The binder covers a mostly helical patch on hydrogenase maturation protease. Leucines, a valine, a proline and small residues offer nonpolar surface there, alongside charged glutamate, arginine and lysine side chains.

Target sequence: MNPLRVPARTVVIGIGNVHRRDDGAGPRVVTRLAAGRGVPAGVALHVSDGEPGRLVALWKDAESAIVVDAARARPGQPGTVHRLEAADIGLLPAPEAGTHGLGLGEAVRLARTLGSLPPRLLVYAVETADTGFGTGLTGRVEAAVETLARLIRRQLPGHGGAAAGAPEPGGCGGPAGR

Starting minibinder, 76 residues: SERKQRLVEKYAKGIKNEKAKPYVEALRFLARLFFKFVDNGEDVDNYTDLLYELFSKLRKITGDPNIEKIYRVIFQ

The predicted pose of the binder on its target:
């Protein structure tokens, strides 16, 4: 599948840095989704550093975007997952994309001004425990990432319905899983 | 760079059209990122595309000559 093909209808974007411990939560969700059976056709997976222009470019042609980012809360409970929609992000002070400064909030504001916000934008923000140098997630964040990957997979187009829909019924080979 | 960013800010301040204000704010922000990535030697194609769309919208809203001054600072 060459990236010059038709833009994906759904994009999943993991924001973060795998070399900063729990700041790798977003990318790890993407890695989990890519593993095993992968994702249905029409779904694209991306890792991003959170730069607003790059984020807008990734989602501007999609019908749905799911973004996973790290969050720092005070007081924090590592592994807590917050579910936010575009309207919720506009209510947050300054960038709220965890450790990434001017990132997701600014990307949403920019996309709204340009008319490039996808019809559905959903953000999962994972609270972190340790964002120091190094790879690997802390235990609570790892557990949250595993749970979140399963949740997101169930939200993707074609999950369950199309998977039950194995091949099309064409002749004897119809969609046995349809 | 910092000098180009200051010129963008100067010319943006000169744009008085109220309907243009949200787009001018987006332009100032996007230009800052563009110059940062140019200075870092990073690929700016996505930013260039967004800037072209933004200039197209601004030109439809107002004929203020400061828009073209900003365009030249960014792309020349």

All structures and outcomes here come from computation, and none is measured by experiment. Each trial is compared with the parent sequence, meaning the best design so far.

## Trial 1: Position 29

What's the verdict on changing the binder's Phe29 to His?

Prediction: Unfavourable, with weaker binding. This helix 2 mutation makes the ring smaller and more polar, which may cost hydrophobic contact. Neither design has a reliable pose on the target, so that is only an inference. Phe29 stays.

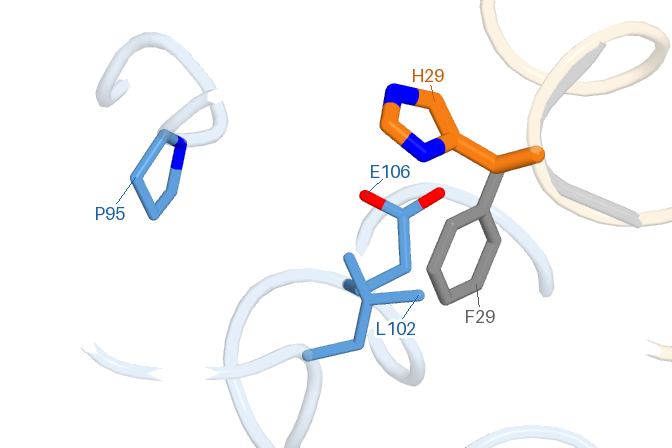
Phe29 to His, with the old binder laid onto the new pose, showing the old side chain in gray, the new in orange, and target Pro95, Leu102 and Glu106 in blue. The close-ups each come from a single predicted structure, whose polar contacts are dashed; the text counts only contacts that most of the models share.

## Trial 2: Positions 23 and 43

Would a variant with Tyr23 to Glu and Asp43 to Ala outcompete the parent sequence?

Prediction: Plausibly not; they look evenly matched. Helix 2 gains a negative charge and a loop loses one. The binder's placement remains uncertain, leaving no contacts to interpret, and neither mutation is kept.

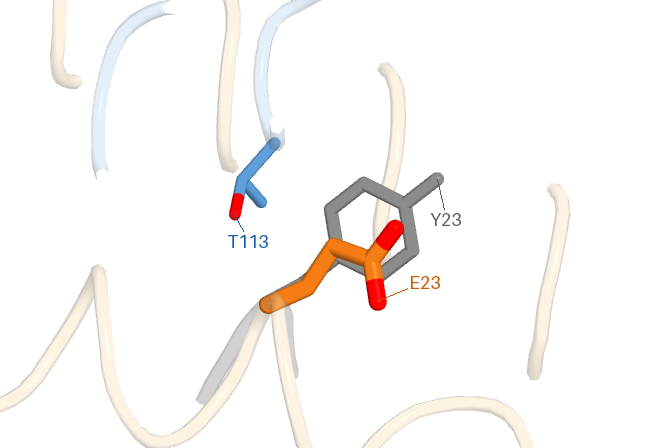
Tyr23 to Glu, with target Thr113.

## Trial 3: Positions 22 and 37

Do Pro22 to Leu and Phe37 to Tyr together affect binding?

Prediction: They don't appear to. Helix 2 trades a rigid proline for leucine and gains a hydroxyl on one ring, but there is still no dependable pose. The parent sequence stands.

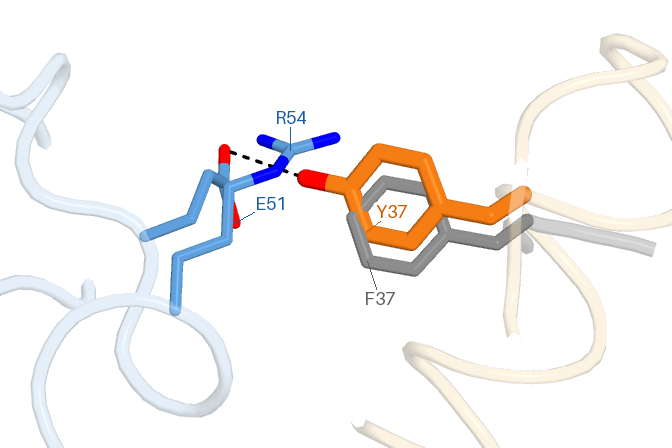
Phe37 to Tyr, with target Glu51 and Arg54.

## Trial 4: Position 50

Does Leu50 to Val leave binding increased, decreased or unchanged?

Prediction: Decreased. Valine is shorter than leucine and less suited to a helix, so helix 3 may lose reach or stability. Without a trustworthy pose, these explanations cannot be separated. Leu50 stays.

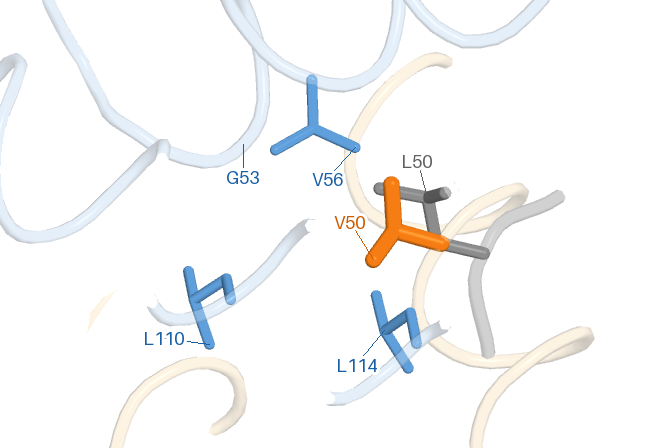
Leu50 to Val, with target Gly53, Val56, Leu110 and Leu114.

## Trial 5: Positions 23 and 29

Is a variant with Tyr23 to Leu and Phe29 to Val worse at binding than the parent sequence?

Prediction: Yes, worse. Helix 2 loses two aromatic rings, and the binding geometry remains unresolved. A preference for Phe29 would fit trial 1, but either mutation could be responsible. Both are dropped.

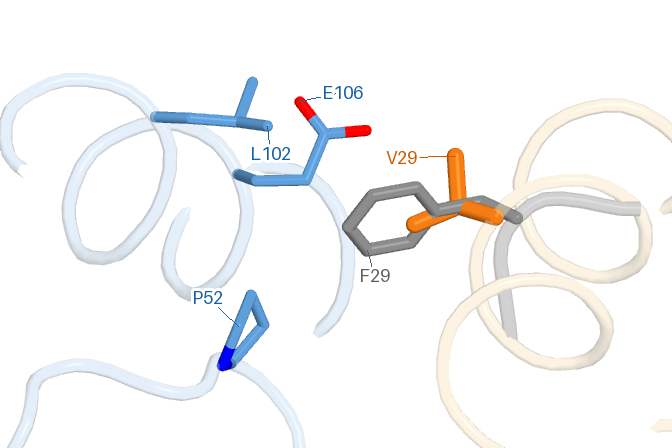
Phe29 to Val, with target Pro52, Leu102 and Glu106.

## Trial 6: Position 46

Would Asn46 to Trp disrupt binding?

Prediction: Yes, binding weakens. A bulky ring may be hard to accommodate at this small polar site in helix 3, though no reliable pose confirms that. The starting design remains the parent sequence.

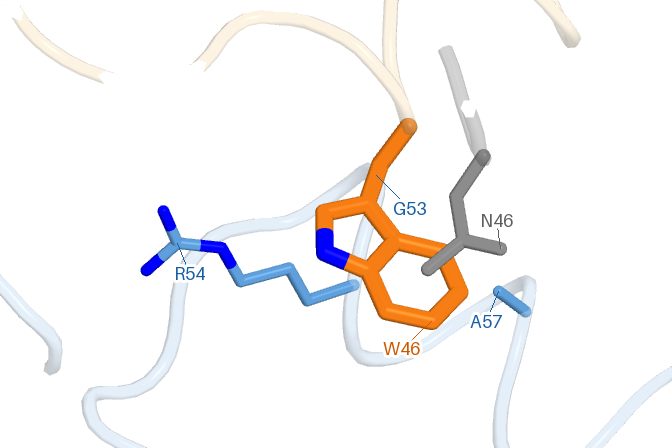
Asn46 to Trp, with target Gly53, Arg54 and Ala57.

## Trial 7: Position 33

What's the verdict on Leu33 to Arg?

Prediction: Strongly favourable, with much better binding. The binder now takes a well-defined position, in which Arg33 on helix 2 lies against the target's Glu51 and forms a salt bridge with it. Leucine cannot pair with a carboxylate, so the long, positive side chain plausibly supplies an anchor. Arg33 is carried forward.

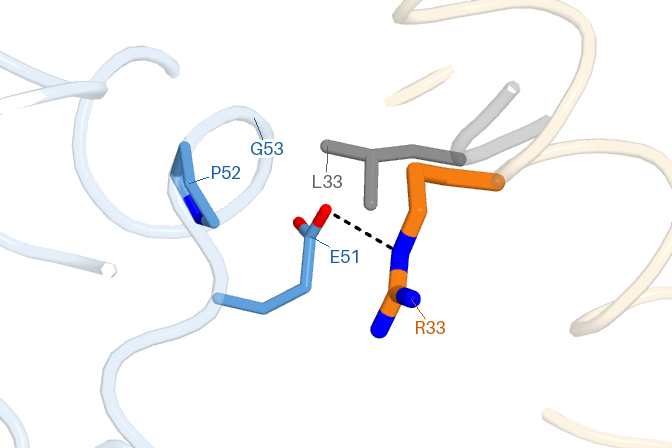
Leu33 to Arg, with target Glu51, Pro52 and Gly53.

## Trial 8: Position 46

Would the Asn46 to Asp variant outcompete the parent sequence?

Prediction: Yes, plausibly by a wide margin. Both side chains rest against the target's Ala57, so the contacts alone don't explain the gain. Aspartate may suit the positive charge of nearby target Arg54 while staying compact, unlike the tryptophan of trial 6. Asp46 joins Arg33 in the parent sequence.

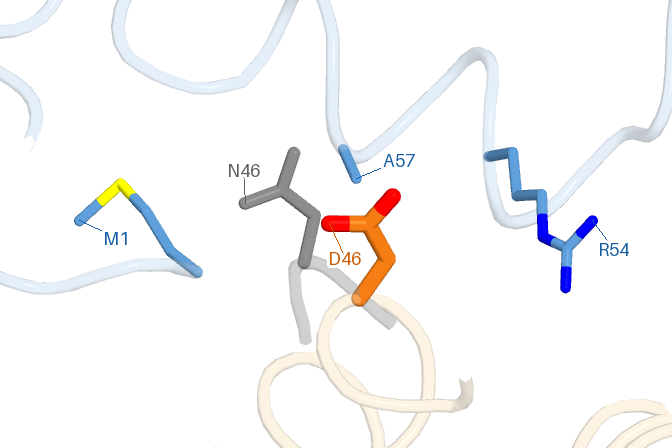
Asn46 to Asp, with target Met1, Arg54 and Ala57.

## Trial 9: Position 37

Does Phe37 to Ala affect binding?

Prediction: It seems to: binding weakens greatly. The phenylalanine on helix 2 lies against target Glu51 and Arg54, whereas alanine only grazes Arg54. The binder's Tyr47 also loses its hydrogen bond to the backbone of target Gly53.

Target Arg54 gains a salt bridge from binder Asp46 and contact with Tyr47, but these apparently cannot compensate. Charged side chains have hydrocarbon stems, and a broad ring probably covers them as a methyl group cannot. Phe37 stays.

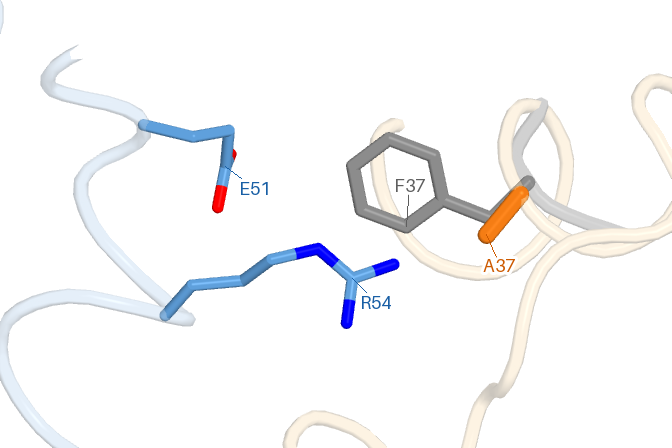
Phe37 to Ala, with target Glu51 and Arg54.

## Trial 10: Positions 29 and 33

With Phe29 to Trp and Arg33 to Val, is binding increased, decreased or unchanged?

Prediction: Sharply decreased. Tryptophan keeps the contact with target Pro52 and also reaches Leu110, while valine gives up the salt bridge and scarcely meets target Glu51. Trial 7 makes the loss of arginine the likelier cause, although tryptophan's own effect is not isolated. Neither mutation is kept.

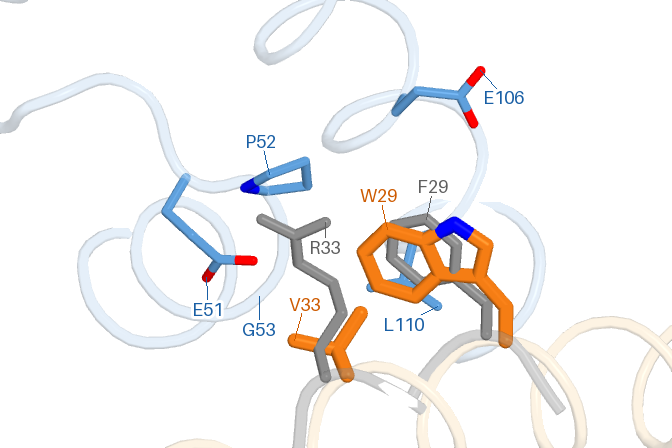
Phe29 to Trp and Arg33 to Val, with target Glu51, Pro52, Gly53, Glu106 and Leu110.

## Trial 11: Position 22

Is the Pro22 to Thr variant worse at binding than the parent sequence?

Prediction: No, they're comparable. Either residue only brushes the target's Thr113, suggesting that this spot on helix 2 contributes little to the interface. Pro22 stays.

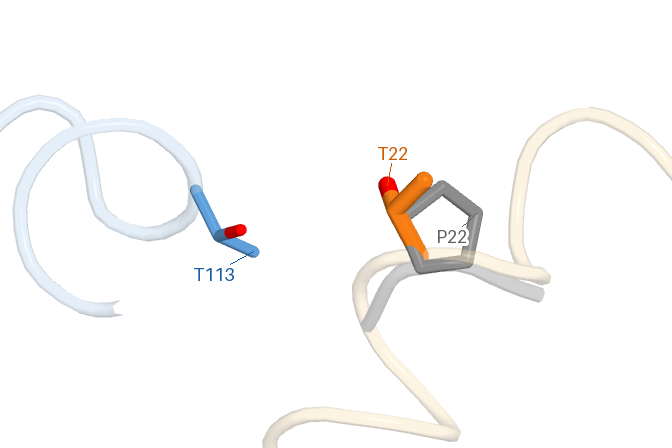
Pro22 to Thr, with target Thr113.

## Trial 12: Positions 37 and 43

Would Phe37 to Asp together with Asp43 to Lys disrupt binding?

Prediction: Yes, severely. In the parent sequence, Phe37 covers target Glu51 and Arg54, and the backbone of loop residue Asp43 hydrogen-bonds to that arginine. The variant can no longer be placed reliably. Besides removing the ring, the pair may bring like charges together, aspartate near Glu51 and lysine near Arg54. Both mutations are dropped.

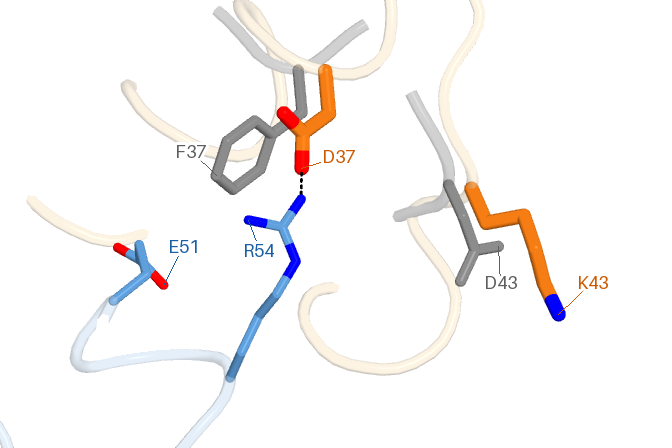
Phe37 to Asp and Asp43 to Lys, with target Glu51 and Arg54.

## Trial 13: Positions 23 and 70

What's the verdict on Tyr23 to Glu combined with Ile70 to Thr?

Prediction: Favourable: binding improves. Glutamate touches target Thr113 as tyrosine does, and position 70 in helix 4 has no lasting target contact in either form. Elsewhere, binder Phe29 gains contact with target Leu110, and binder Glu53 settles against target Lys60. Binder Lys57 loses a hydrogen bond to the backbone of target Leu114.

A small shift in seating may explain the gain, but neither mutation can take the credit alone. Glu23 also appears in the neutral trial 2, with a different partner and background. Both mutations are carried forward.

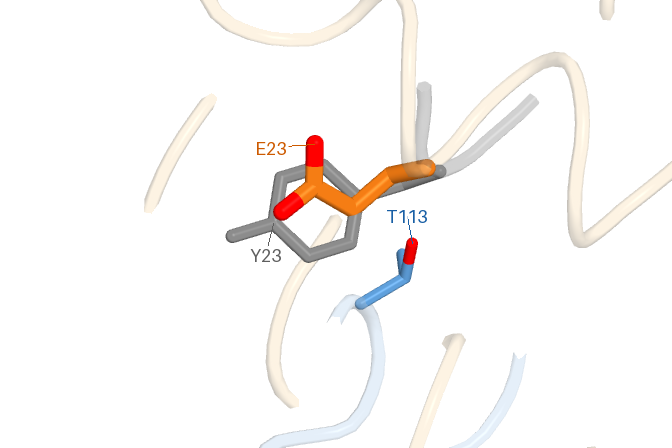
Tyr23 to Glu, with target Thr113.

## Trial 14: Positions 43 and 53

Would a variant with Asp43 to Ser and Glu53 to Gln outcompete the parent sequence?

Prediction: Plausibly not; they look about equal. Serine preserves the hydrogen bond to target Arg54, which uses the binder's backbone. On helix 3, glutamine keeps the hydrogen bond to target Ser116 but loses the packing and salt bridge with Lys60. That bridge may matter little, or a new hydrogen bond from binder Lys57 to the backbone of target Thr113 may offset it. The parent sequence stands.

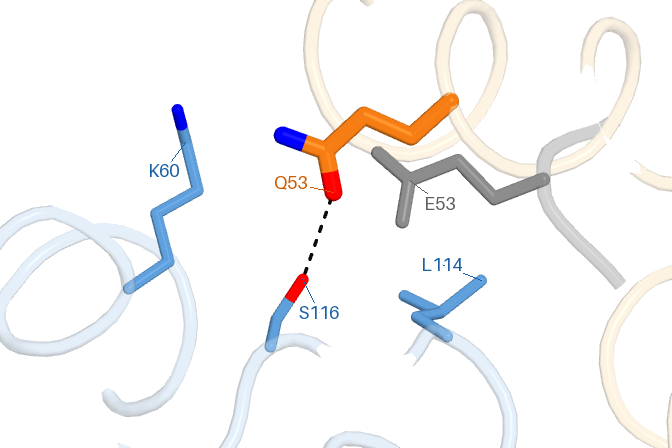
Glu53 to Gln, with target Lys60, Leu114 and Ser116.

## Trial 15: Position 30

Does Leu30 to Val affect binding?

Prediction: It doesn't appear to. Valine still reaches target Leu110 from helix 2. Binder Phe29 and Leu50 lose touch with target Leu110 and Leu114, respectively, and binder Glu42 loses its salt bridge to target Arg54. Those contacts therefore seem dispensable here. Leu30 stays.

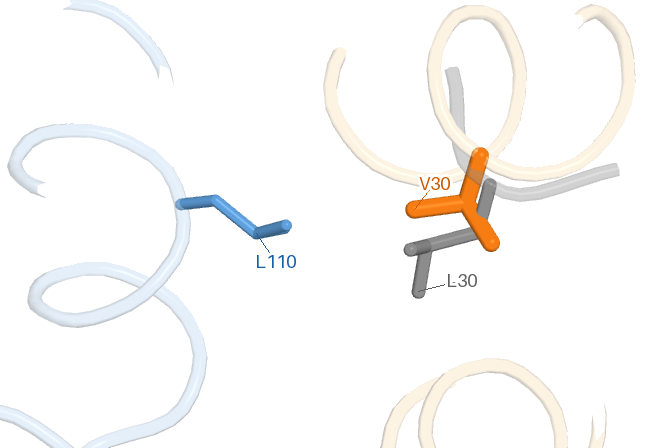
Leu30 to Val, with target Leu110.

## What the target wants

The best design is that of trial 13, predicted to bind far better than the start. It carries Tyr23 to Glu, Leu33 to Arg, Asn46 to Asp and Ile70 to Thr.

Final sequence: SERKQRLVEKYAKGIKNEKAKPEVEALRFLARRFFKFVDNGEDVDDYTDLLYELFSKLRKITGDPNIEKTYRVIFQ

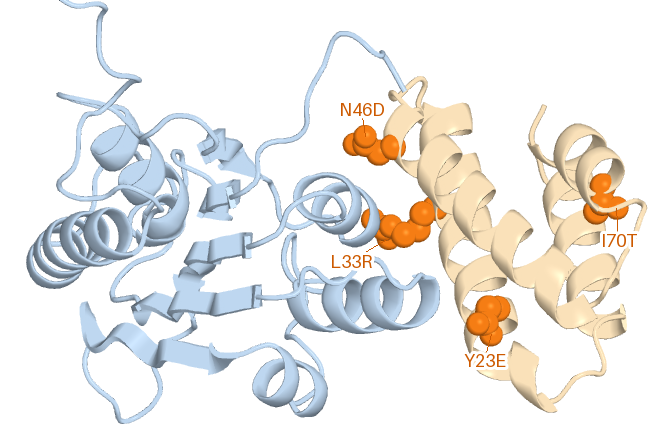
The whole final complex, with the target pale blue, the binder pale orange, and side chains that differ from the start as orange spheres.

The predictions chiefly favour a binder that complements the target's Glu51 and Arg54. That means arginine at binder position 33 for the salt bridge, phenylalanine at 37 to cover both side chains, and a compact, acidic residue at 46. More tentatively, they favour Phe29 against target Pro52 and Leu110, and Leu50 against target Gly53, Val56 and Leu114. Binder Tyr47 hydrogen-bonds to target Glu51 and Gly53 in the model, but is never varied.

Binder Glu23 and Thr70 are favoured as a pair, while Thr22, Val30 and the combination of Ser43 with Gln53 are tolerated. The predictions argue against aliphatic residues at 33, loss of the ring at 37, bulk at 46, and smaller side chains at 29 or 50.